Nanobody substitutions against a Betaproteobacteria toxin

The target was a toxin from Betaproteobacteria, or possibly one domain of it.

Target sequence: MLRIRFTNSAEADLLELWLTIAEENLVAADESLDSIQSTVSLLATQPEMGRARPELANGLRCFPTRTSYIIFYMLDKDGLLVVRMLHHARDIDADYFS

Starting nanobody (VHH): QVQLVESGGGLVQAGGSLRLSCTASGRTLIVYFMAWFRQAPGKERDRVSAISPSGSRTWYHDSVKGRFTISRDNAKNTVYLQMNSLKPEDTAVYYCAAGLLGPSDDPSDYDYWGQGTQVTVSS

Modelled complex:
Amino acid sequence: MLRIRFTNSAEADLLELWLTIAEENLVAADESLDSIQSTVSLLATQPEMGRARPELANGLRCFPTRTSYIIFYMLDKDGLLVVRMLHHARDIDADYFS
Amino acid sequence: QVQLVESGGGLVQAGGSLRLSCTASGRTLIVYFMAWFRQAPGKERDRVSAISPSGSRTWYHDSVKGRFTISRDNAKNTVYLQMNSLKPEDTAVYYCAAGLLGPSDDPSDYDYWGQGTQVTVSS
């Protein structure tokens, strides 16, 4: 299982996600984090599962969660790096990955 | 950038109580699982308690269930450990920890650590 790390941008994305859900339901907000953690752990065991997105950034892959958010990650010498968590309805371009 | 600072440790007689606090600075840790670990001399660092981001779920080591209560106040970026009915075997350095991937008993899964606060329970 690869070591898992989050960029500062990915942590900010998690906070935005959690706050949005928590406005309506604190338990659901925590459950969304549980779902994201389970998905990231799965990717750490099978990192090739995500769809390659080289048009957005070199080495970038994405994988949907059970939430409305998509995990964007890459692999480096230290393991799996989660770089962004973005809502699937957003118009996602390379500027999100600079 | 993120700093965790524990307070509230000290010397107390068996049967007594202490309340530990851990305040984060630098940025909010709302989406983090927060945990208390303890380490007695010559022992491994063991997780005493953990709490989910909202505070809706808590976890306790069997040796402290019913005596210790973890809570958090996200507006103050602070986590607490209320320790009641203290025993000499509770003597240890207590550490606050924060991790995005939790709850875990493994100290290596936590991203940020406090400096520790000594708790000494005399018989």

The site was mostly helical. It combined a hydrophobic surface, including target Leu14, Leu15, Trp18, Leu26, Leu33 and the strand residue Phe6, with the polar side chains of Glu11, Asp30, Asp34 and Gln37. The nanobody's CDR1 lay mainly along the target helix bearing Glu11 and Trp18, CDR2 gathered around target Asp30, and CDR3 reached target Phe6 and Gln37.

The structures were computed, as were the binding outcomes drawn from their interfaces, and nothing was measured. Numbering is sequential along each chain and follows no antibody scheme. All substitutions were in the binder, and each mutant was built on and compared with the best design so far.

The first mutant combined R57I in CDR2 with G99A in CDR3. Binder Arg57 had formed a salt bridge with target Asp34, while Gly99 had no stable contact. The result was a predicted loss, and the starting design stayed. Neither new residue engaged the target. A likely cost was giving up the charge pair with nothing in its place.

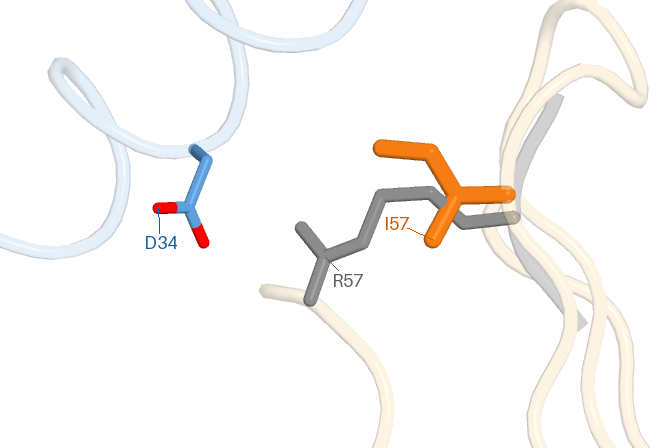
R57I beside target Asp34, with the old side chain gray, the new one orange and the target blue. The close-ups each come from a single predicted structure, whose polar contacts are dashed; the discussion ignores those that don't recur across predictions.

P53Q in CDR2 was paired with L101H in CDR3. Binder Pro53 had rested against target Trp18, Asp30 and Leu33, and binder Leu101 against target Ile4, Phe6 and Gln37. A predicted loss followed. The glutamine kept only Leu33, the histidine lost Phe6, and the backbone hydrogen bond between binder Leu100 and target Gln37 disappeared. The more polar replacements probably covered the target's aromatic rings less well.

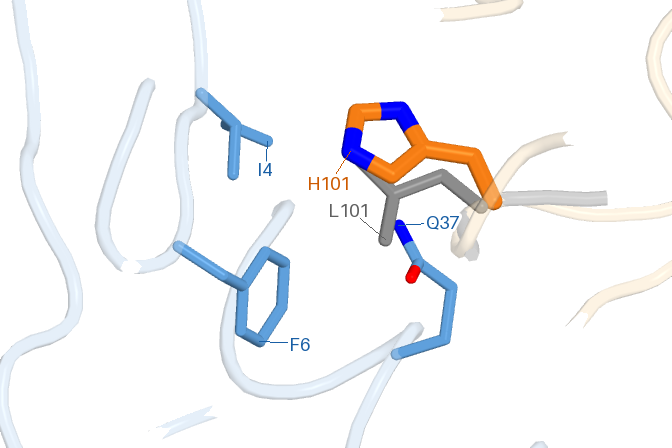
L101H with target Ile4, Phe6 and Gln37.

S56Q and R57F changed neighbours in CDR2, where the serine had hydrogen-bonded to target Asp30 and the arginine had paired with target Asp34. Predicted binding was about unchanged, and the substitutions were not kept. Both new residues met target Val27, and the phenylalanine also lay against Asp30. New packing may have offset the missing polar bonds, which suggests that the salt bridge was replaceable.

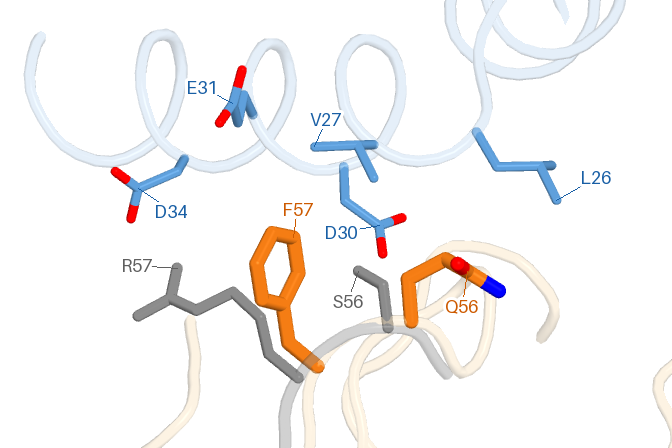
R57F and S56Q near target Val27, Asp30 and Asp34.

V31I in CDR1 came with G102R in CDR3. Binder Val31 had sat among target Leu14, Leu15, Trp18 and Leu33, while binder Gly102 had only grazed target Gln37. This mutant gave a predicted gain and became the best design so far. The isoleucine kept the valine's partners except Leu33, and the arginine leaned on Gln37, although binder Leu100 lost its backbone hydrogen bond to that residue. An extra carbon in the hydrophobic patch or the added reach of arginine could have been responsible.

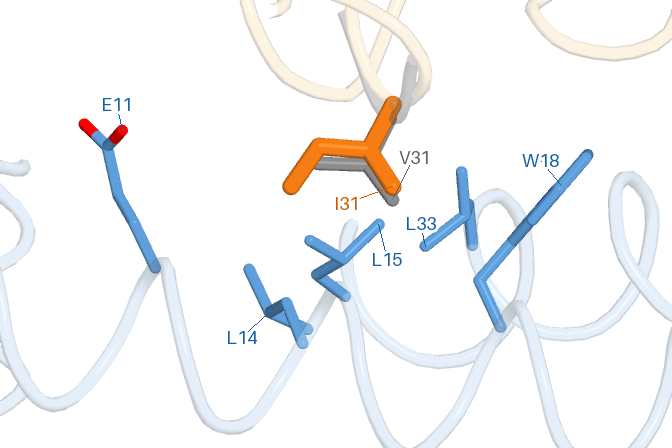
V31I among target Leu14, Leu15, Trp18 and Leu33.

Y32R in CDR1 and S56D in CDR2 replaced residues that had hydrogen-bonded to target Glu11 and Asp30, respectively. Together they produced a predicted loss. Binder Arg32 formed a salt bridge with Glu11, but binder Asp56 merely brushed target Val27. A charged aspartate cannot donate a hydrogen bond to Asp30 and would tend to repel it, which may have outweighed the new charge pair.

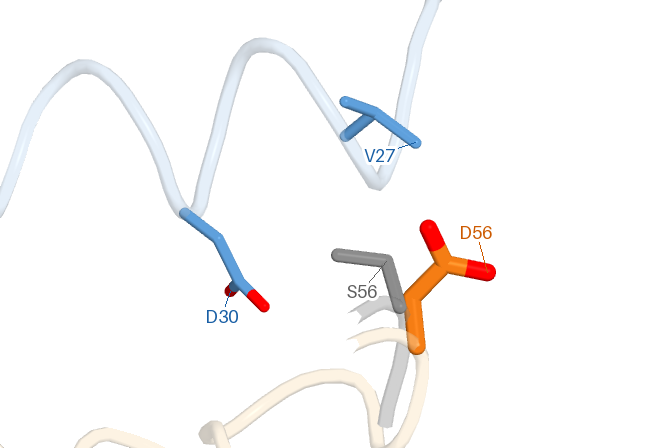
S56D beside target Val27 and Asp30.

The next mutant carried S54N and L100M. In CDR2, Ser54 had touched target Trp18 and Leu26 and held Asp30 through backbone and side-chain hydrogen bonds. In CDR3, Leu100 had contacted target Phe6, Glu11 and Leu14. The outcome was a predicted loss. The asparagine bonded to Asp30 but left Trp18 and Leu26, and the methionine lost Leu14 while gaining a backbone hydrogen bond to target Gln37. The nanobody shifted, loosening binder Ser52 and Pro53 and bringing binder Asp111 near the like charge of target Glu11. New contacts from binder Thr28 and Tyr112 apparently did not compensate.

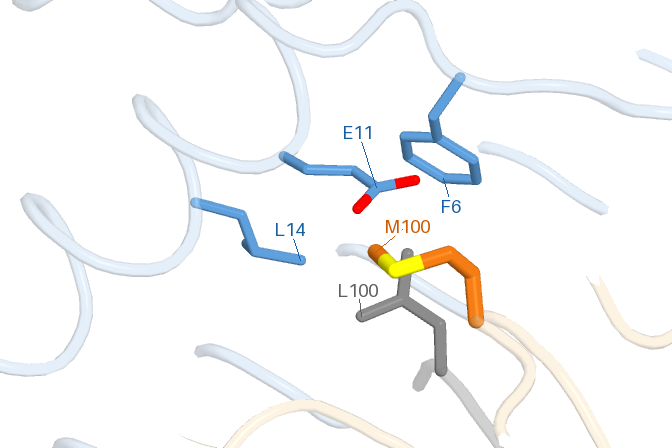
L100M with target Phe6, Glu11 and Leu14.

I31L, R57K and L101P altered all three loops. The isoleucine had contacted target Leu14, Leu15 and Trp18, the arginine Asp34, and the leucine Phe6 and Gln37. The predicted loss was large. Binder Leu31 left target Leu15 and Trp18 for Phe6, Leu33, Ile36 and Gln37, and the lysine held no lasting contact despite retaining the charge. The proline met target Met1 and Ile4 and made a backbone hydrogen bond to Gln37. The loops seem to have slipped from their earlier seats.

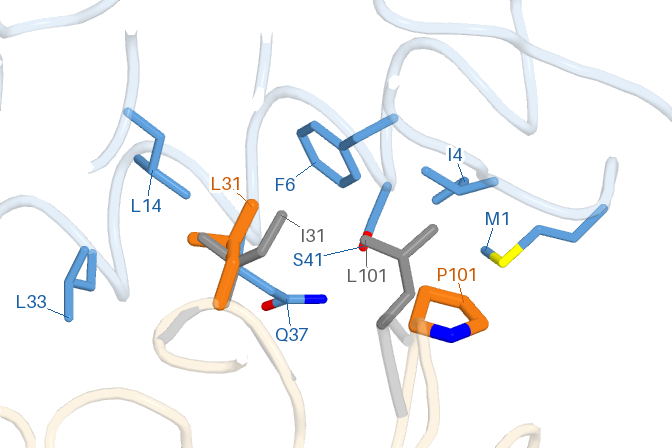
I31L and L101P near target Ile4, Phe6, Leu14 and Gln37, with the old binder overlaid on the new pose.

P53N and R102Y replaced the proline that lay against target Trp18, Asp30 and Leu33 and the arginine beside target Gln37. They brought a large predicted loss. The asparagine retained only Leu33, and the tyrosine found no regular partner. As the nanobody moved, binder Ile31, Ser52 and Ser54 parted from target Trp18, Asp30 and Leu26, respectively. Proline's rigid ring may have been holding CDR2 in shape as well as supplying nonpolar surface.

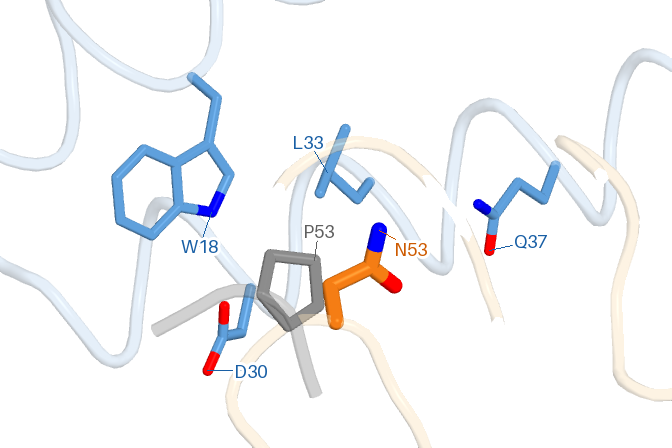
P53N with target Trp18, Asp30, Leu33 and Gln37.

I31F and S54K changed two binder residues that shared target Trp18. The isoleucine had also met target Leu14 and Leu15, and the serine Leu26 and Asp30. A large predicted loss resulted. The nanobody could not be placed reliably, so no new contacts could be read. Crowding around Trp18 by two larger side chains was a plausible cause.

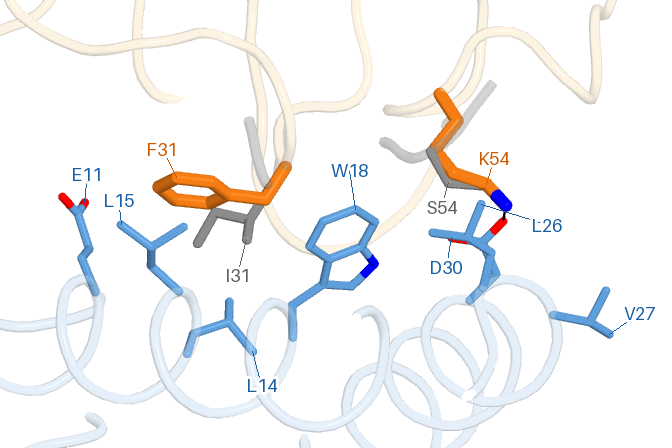
I31F and S54K around target Leu15, Trp18, Leu26 and Asp30.

In CDR2, S52T accompanied P53G. The serine had hydrogen-bonded to target Asp30, and the proline had fitted against Trp18, Asp30 and Leu33. This pair showed a large predicted loss. Threonine preserved the hydrogen bond, but glycine made only glancing contact with Asp30. Other binder residues picked up target Leu33 and Gln37, while binder Leu101 lost target Phe6. Removing the ring probably left a gap and a more flexible loop, though the threonine may have contributed.

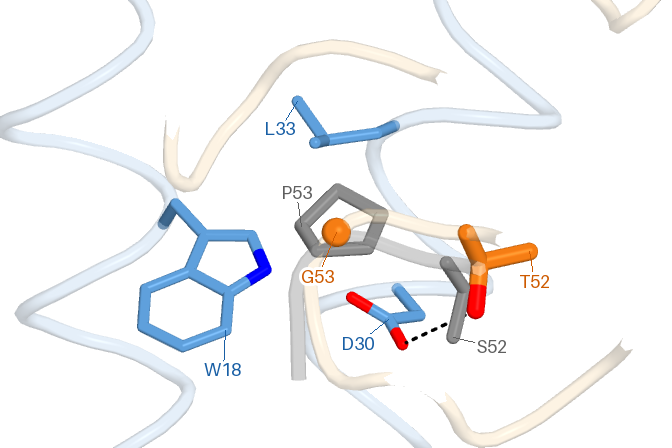
P53G and S52T near target Trp18, Asp30 and Leu33.

S54A was combined with G99A and S108D. Binder Ser54 had touched target Trp18 and Leu26 and bonded to Asp30, whereas the two CDR3 residues had no persistent contacts. The three yielded a predicted gain and were carried forward. Alanine gave up the hydroxyl bond but kept the backbone bond and both hydrophobic partners, and binder Ser56 now also met target Val27. A methyl group may have suited this nonpolar spot better. Binder Ala99 and Asp108 stayed out of contact, but could have acted indirectly.

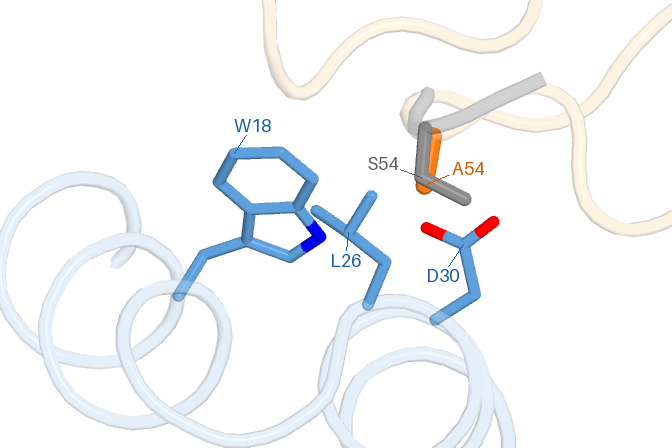
S54A with target Trp18, Leu26 and Asp30.

Y32L and F33N were adjacent in CDR1. The tyrosine had hydrogen-bonded to target Glu11, and the phenylalanine had skimmed target Leu33 and Asp34. The mutant suffered a large predicted loss. Neither replacement held on to the target, although binder Arg102 rearranged to form a salt bridge with Asp34 and a backbone hydrogen bond with target Gln37. The missing Glu11 bond, or the loss of two rings that may have supported the loops, could account for the result.

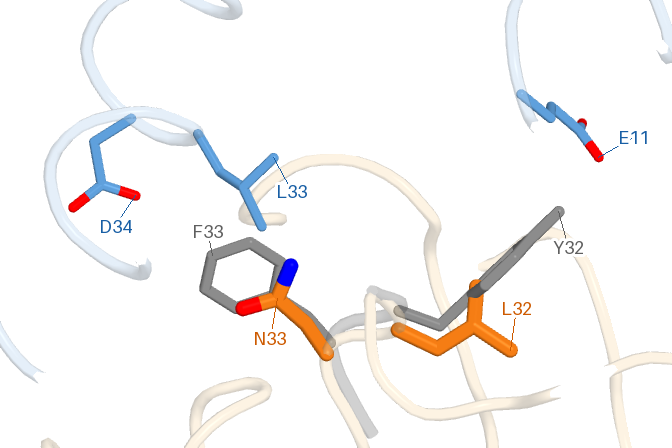
Y32L and F33N near target Glu11, Leu33 and Asp34.

Y32W and P53L replaced the tyrosine bonded to target Glu11 and the proline seated against target Trp18, Asp30 and Leu33. There was a large predicted loss, and no dependable arrangement of the complex emerged. Both replacements were bulkier, so aromatic or hydrophobic character was perhaps not enough without the original shape.

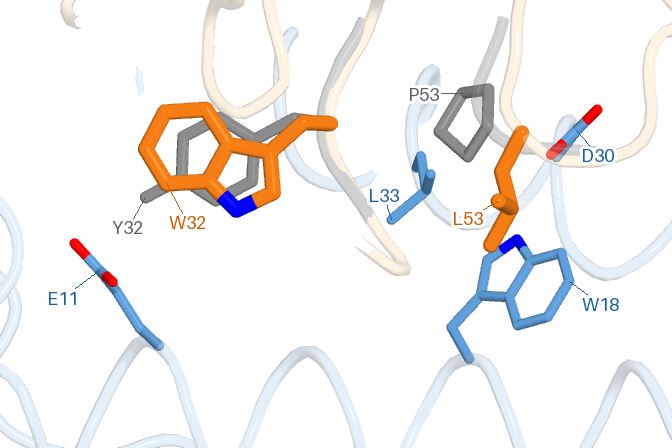
P53L and Y32W with target Glu11, Trp18, Asp30 and Leu33.

I31L was tried with S56G. Binder Ile31 had contacted target Leu14, Leu15 and Trp18, and binder Ser56 had touched target Val27 and hydrogen-bonded to Asp30. The pair led to a large predicted loss. The leucine kept those hydrophobic partners and added target Leu33, but the glycine scarcely reached Asp30, and binder Ala54 lost Trp18. The contacts pointed to a loosened CDR2, without excluding a poorer fit for leucine.

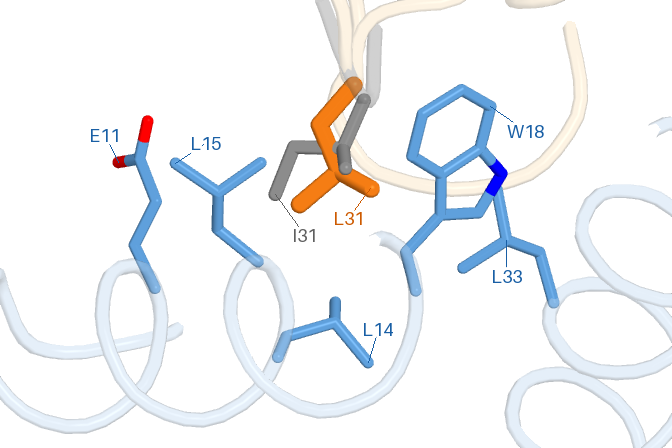
I31L among target Leu14, Leu15, Trp18 and Leu33.

Y32L and L100Q changed two binder neighbours of target Glu11. The tyrosine had hydrogen-bonded to it, and the leucine had lain against it and target Phe6 and Leu14. The outcome was a large predicted loss, with a placement too uncertain to assign contacts. Removing a donor to Glu11 while putting an amide beside Phe6 probably mismatched both the polar and nonpolar parts of this patch.

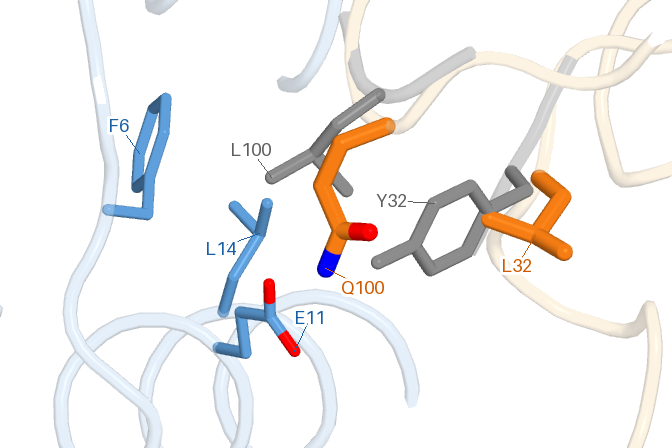
L100Q and Y32L near target Phe6, Glu11 and Leu14.

S56I, L100M and R102Q came together. The serine had engaged target Val27 and Asp30, the leucine Phe6, Glu11 and Leu14, and the arginine Gln37. This combination gave a predicted loss. The isoleucine kept Val27 but lacked the Asp30 hydrogen bond, the methionine missed Leu14, and the glutamine only brushed Gln37. Several small costs may have added up.

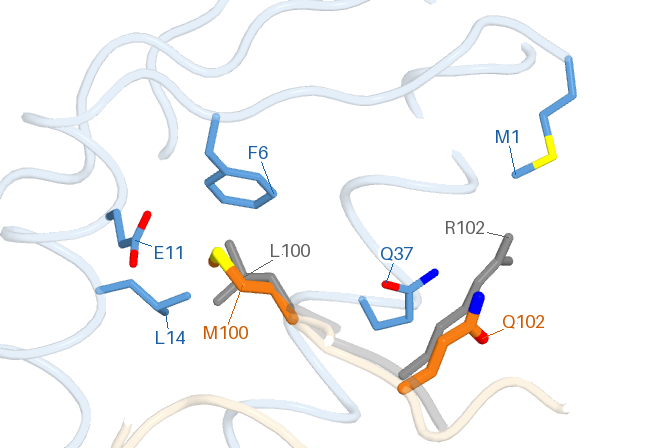
L100M and R102Q with target Phe6, Glu11, Leu14 and Gln37.

Another mutant carried I31F, S52T and P53F. The isoleucine and proline had shared target Trp18 and between them contacted Leu14, Leu15, Asp30 and Leu33, while the serine had bonded to Asp30. A large predicted loss followed, leaving no trustworthy model of the interface. Two added phenyl rings were probably more than the space around Trp18 could hold.

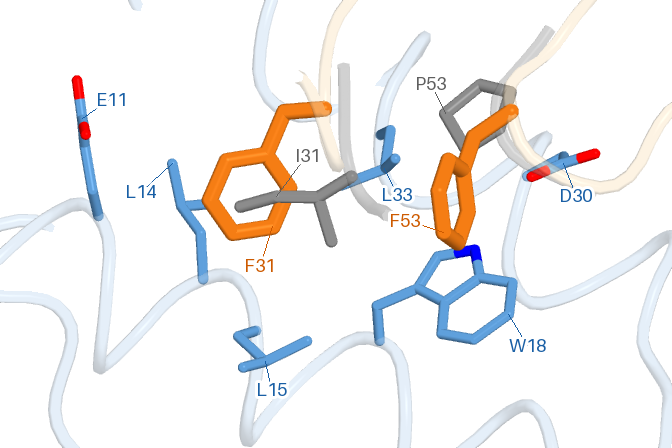
I31F and P53F around target Leu14, Trp18, Asp30 and Leu33.

L29S in CDR1 and P103W in CDR3 replaced residues with no consistent target contact. They produced a predicted gain, and both were kept. Neither new residue engaged the target either. Instead, binder Thr28 settled against target Glu11 and Leu15 and hydrogen-bonded to Glu11, while binder Arg27 lost its salt bridge there. Binder Leu100 and Arg102 also drew away from target Leu14 and Gln37, respectively. A change in loop shape was possible, but the contacts did not clearly explain the gain.

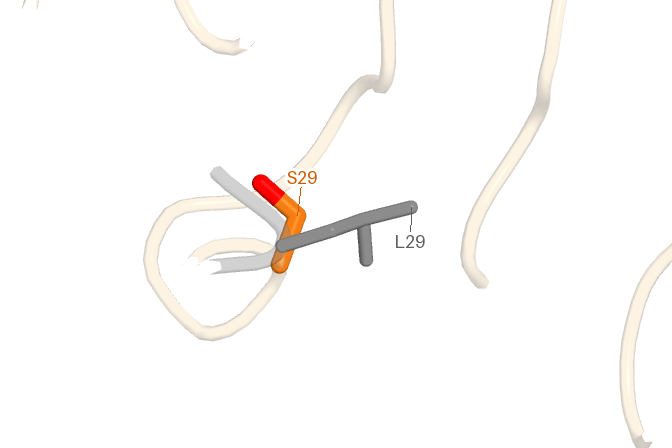
L29S, with no target residue close enough to be drawn.

I31V and A54S restored two starting residues. The isoleucine had contacted target Leu14, Leu15 and Trp18, and the alanine had met Trp18 and Leu26 and made a backbone hydrogen bond to Asp30. The predicted loss was large. Valine no longer reached Leu14, while serine regained its side-chain bond to Asp30. Binder Thr28 lost its contacts, binder Arg27 bonded to target Asn8 and Glu11, and binder Leu100 returned to Leu14. Close nonpolar fit seemed to matter more here than the recovered polar bonds, though the two substitutions could not be separated.

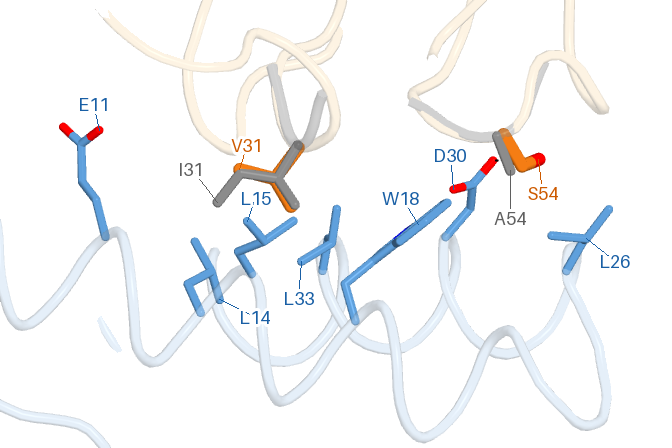
I31V and A54S near target Leu14, Trp18, Leu26 and Asp30.

The best design overall was the mutant that added L29S and P103W to the earlier V31I, G102R, S54A, G99A and S108D. It showed a large predicted gain over the start, and its interface was modelled with confidence.

Final sequence: QVQLVESGGGLVQAGGSLRLSCTASGRTSIIYFMAWFRQAPGKERDRVSAISPAGSRTWYHDSVKGRFTISRDNAKNTVYLQMNSLKPEDTAVYYCAAALLRWSDDPDDYDYWGQGTQVTVSS

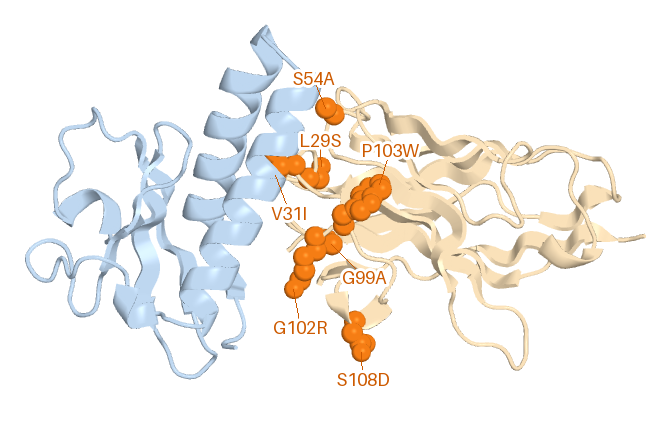
The final complex, with the target pale blue, the binder pale orange and side chains that differ from the start as orange spheres.

The predictions favored compact nonpolar side chains around target Trp18 and its neighbouring leucines, supplied by binder Ile30, Ile31, Pro53 and Ala54, along with binder Leu100 and Leu101 over target Phe6. They also favored hydroxyl donors facing the target's acids: binder Thr28 and Tyr32 at Glu11, and binder Ser52 and Ser56 at Asp30. Binder Arg57 paired with target Asp34, although Phe57 together with Gln56 did about as well.

The changes to avoid, by these predictions, were replacing binder Pro53 or Tyr32, putting leucine or phenylalanine at position 31, enlarging position 54, placing an acid beside target Asp30, and exchanging the CDR3 leucines. Every mutant carried more than one substitution, so these preferences were inferred from combinations, with the most repeated support for keeping binder Pro53, Ile31 and Tyr32.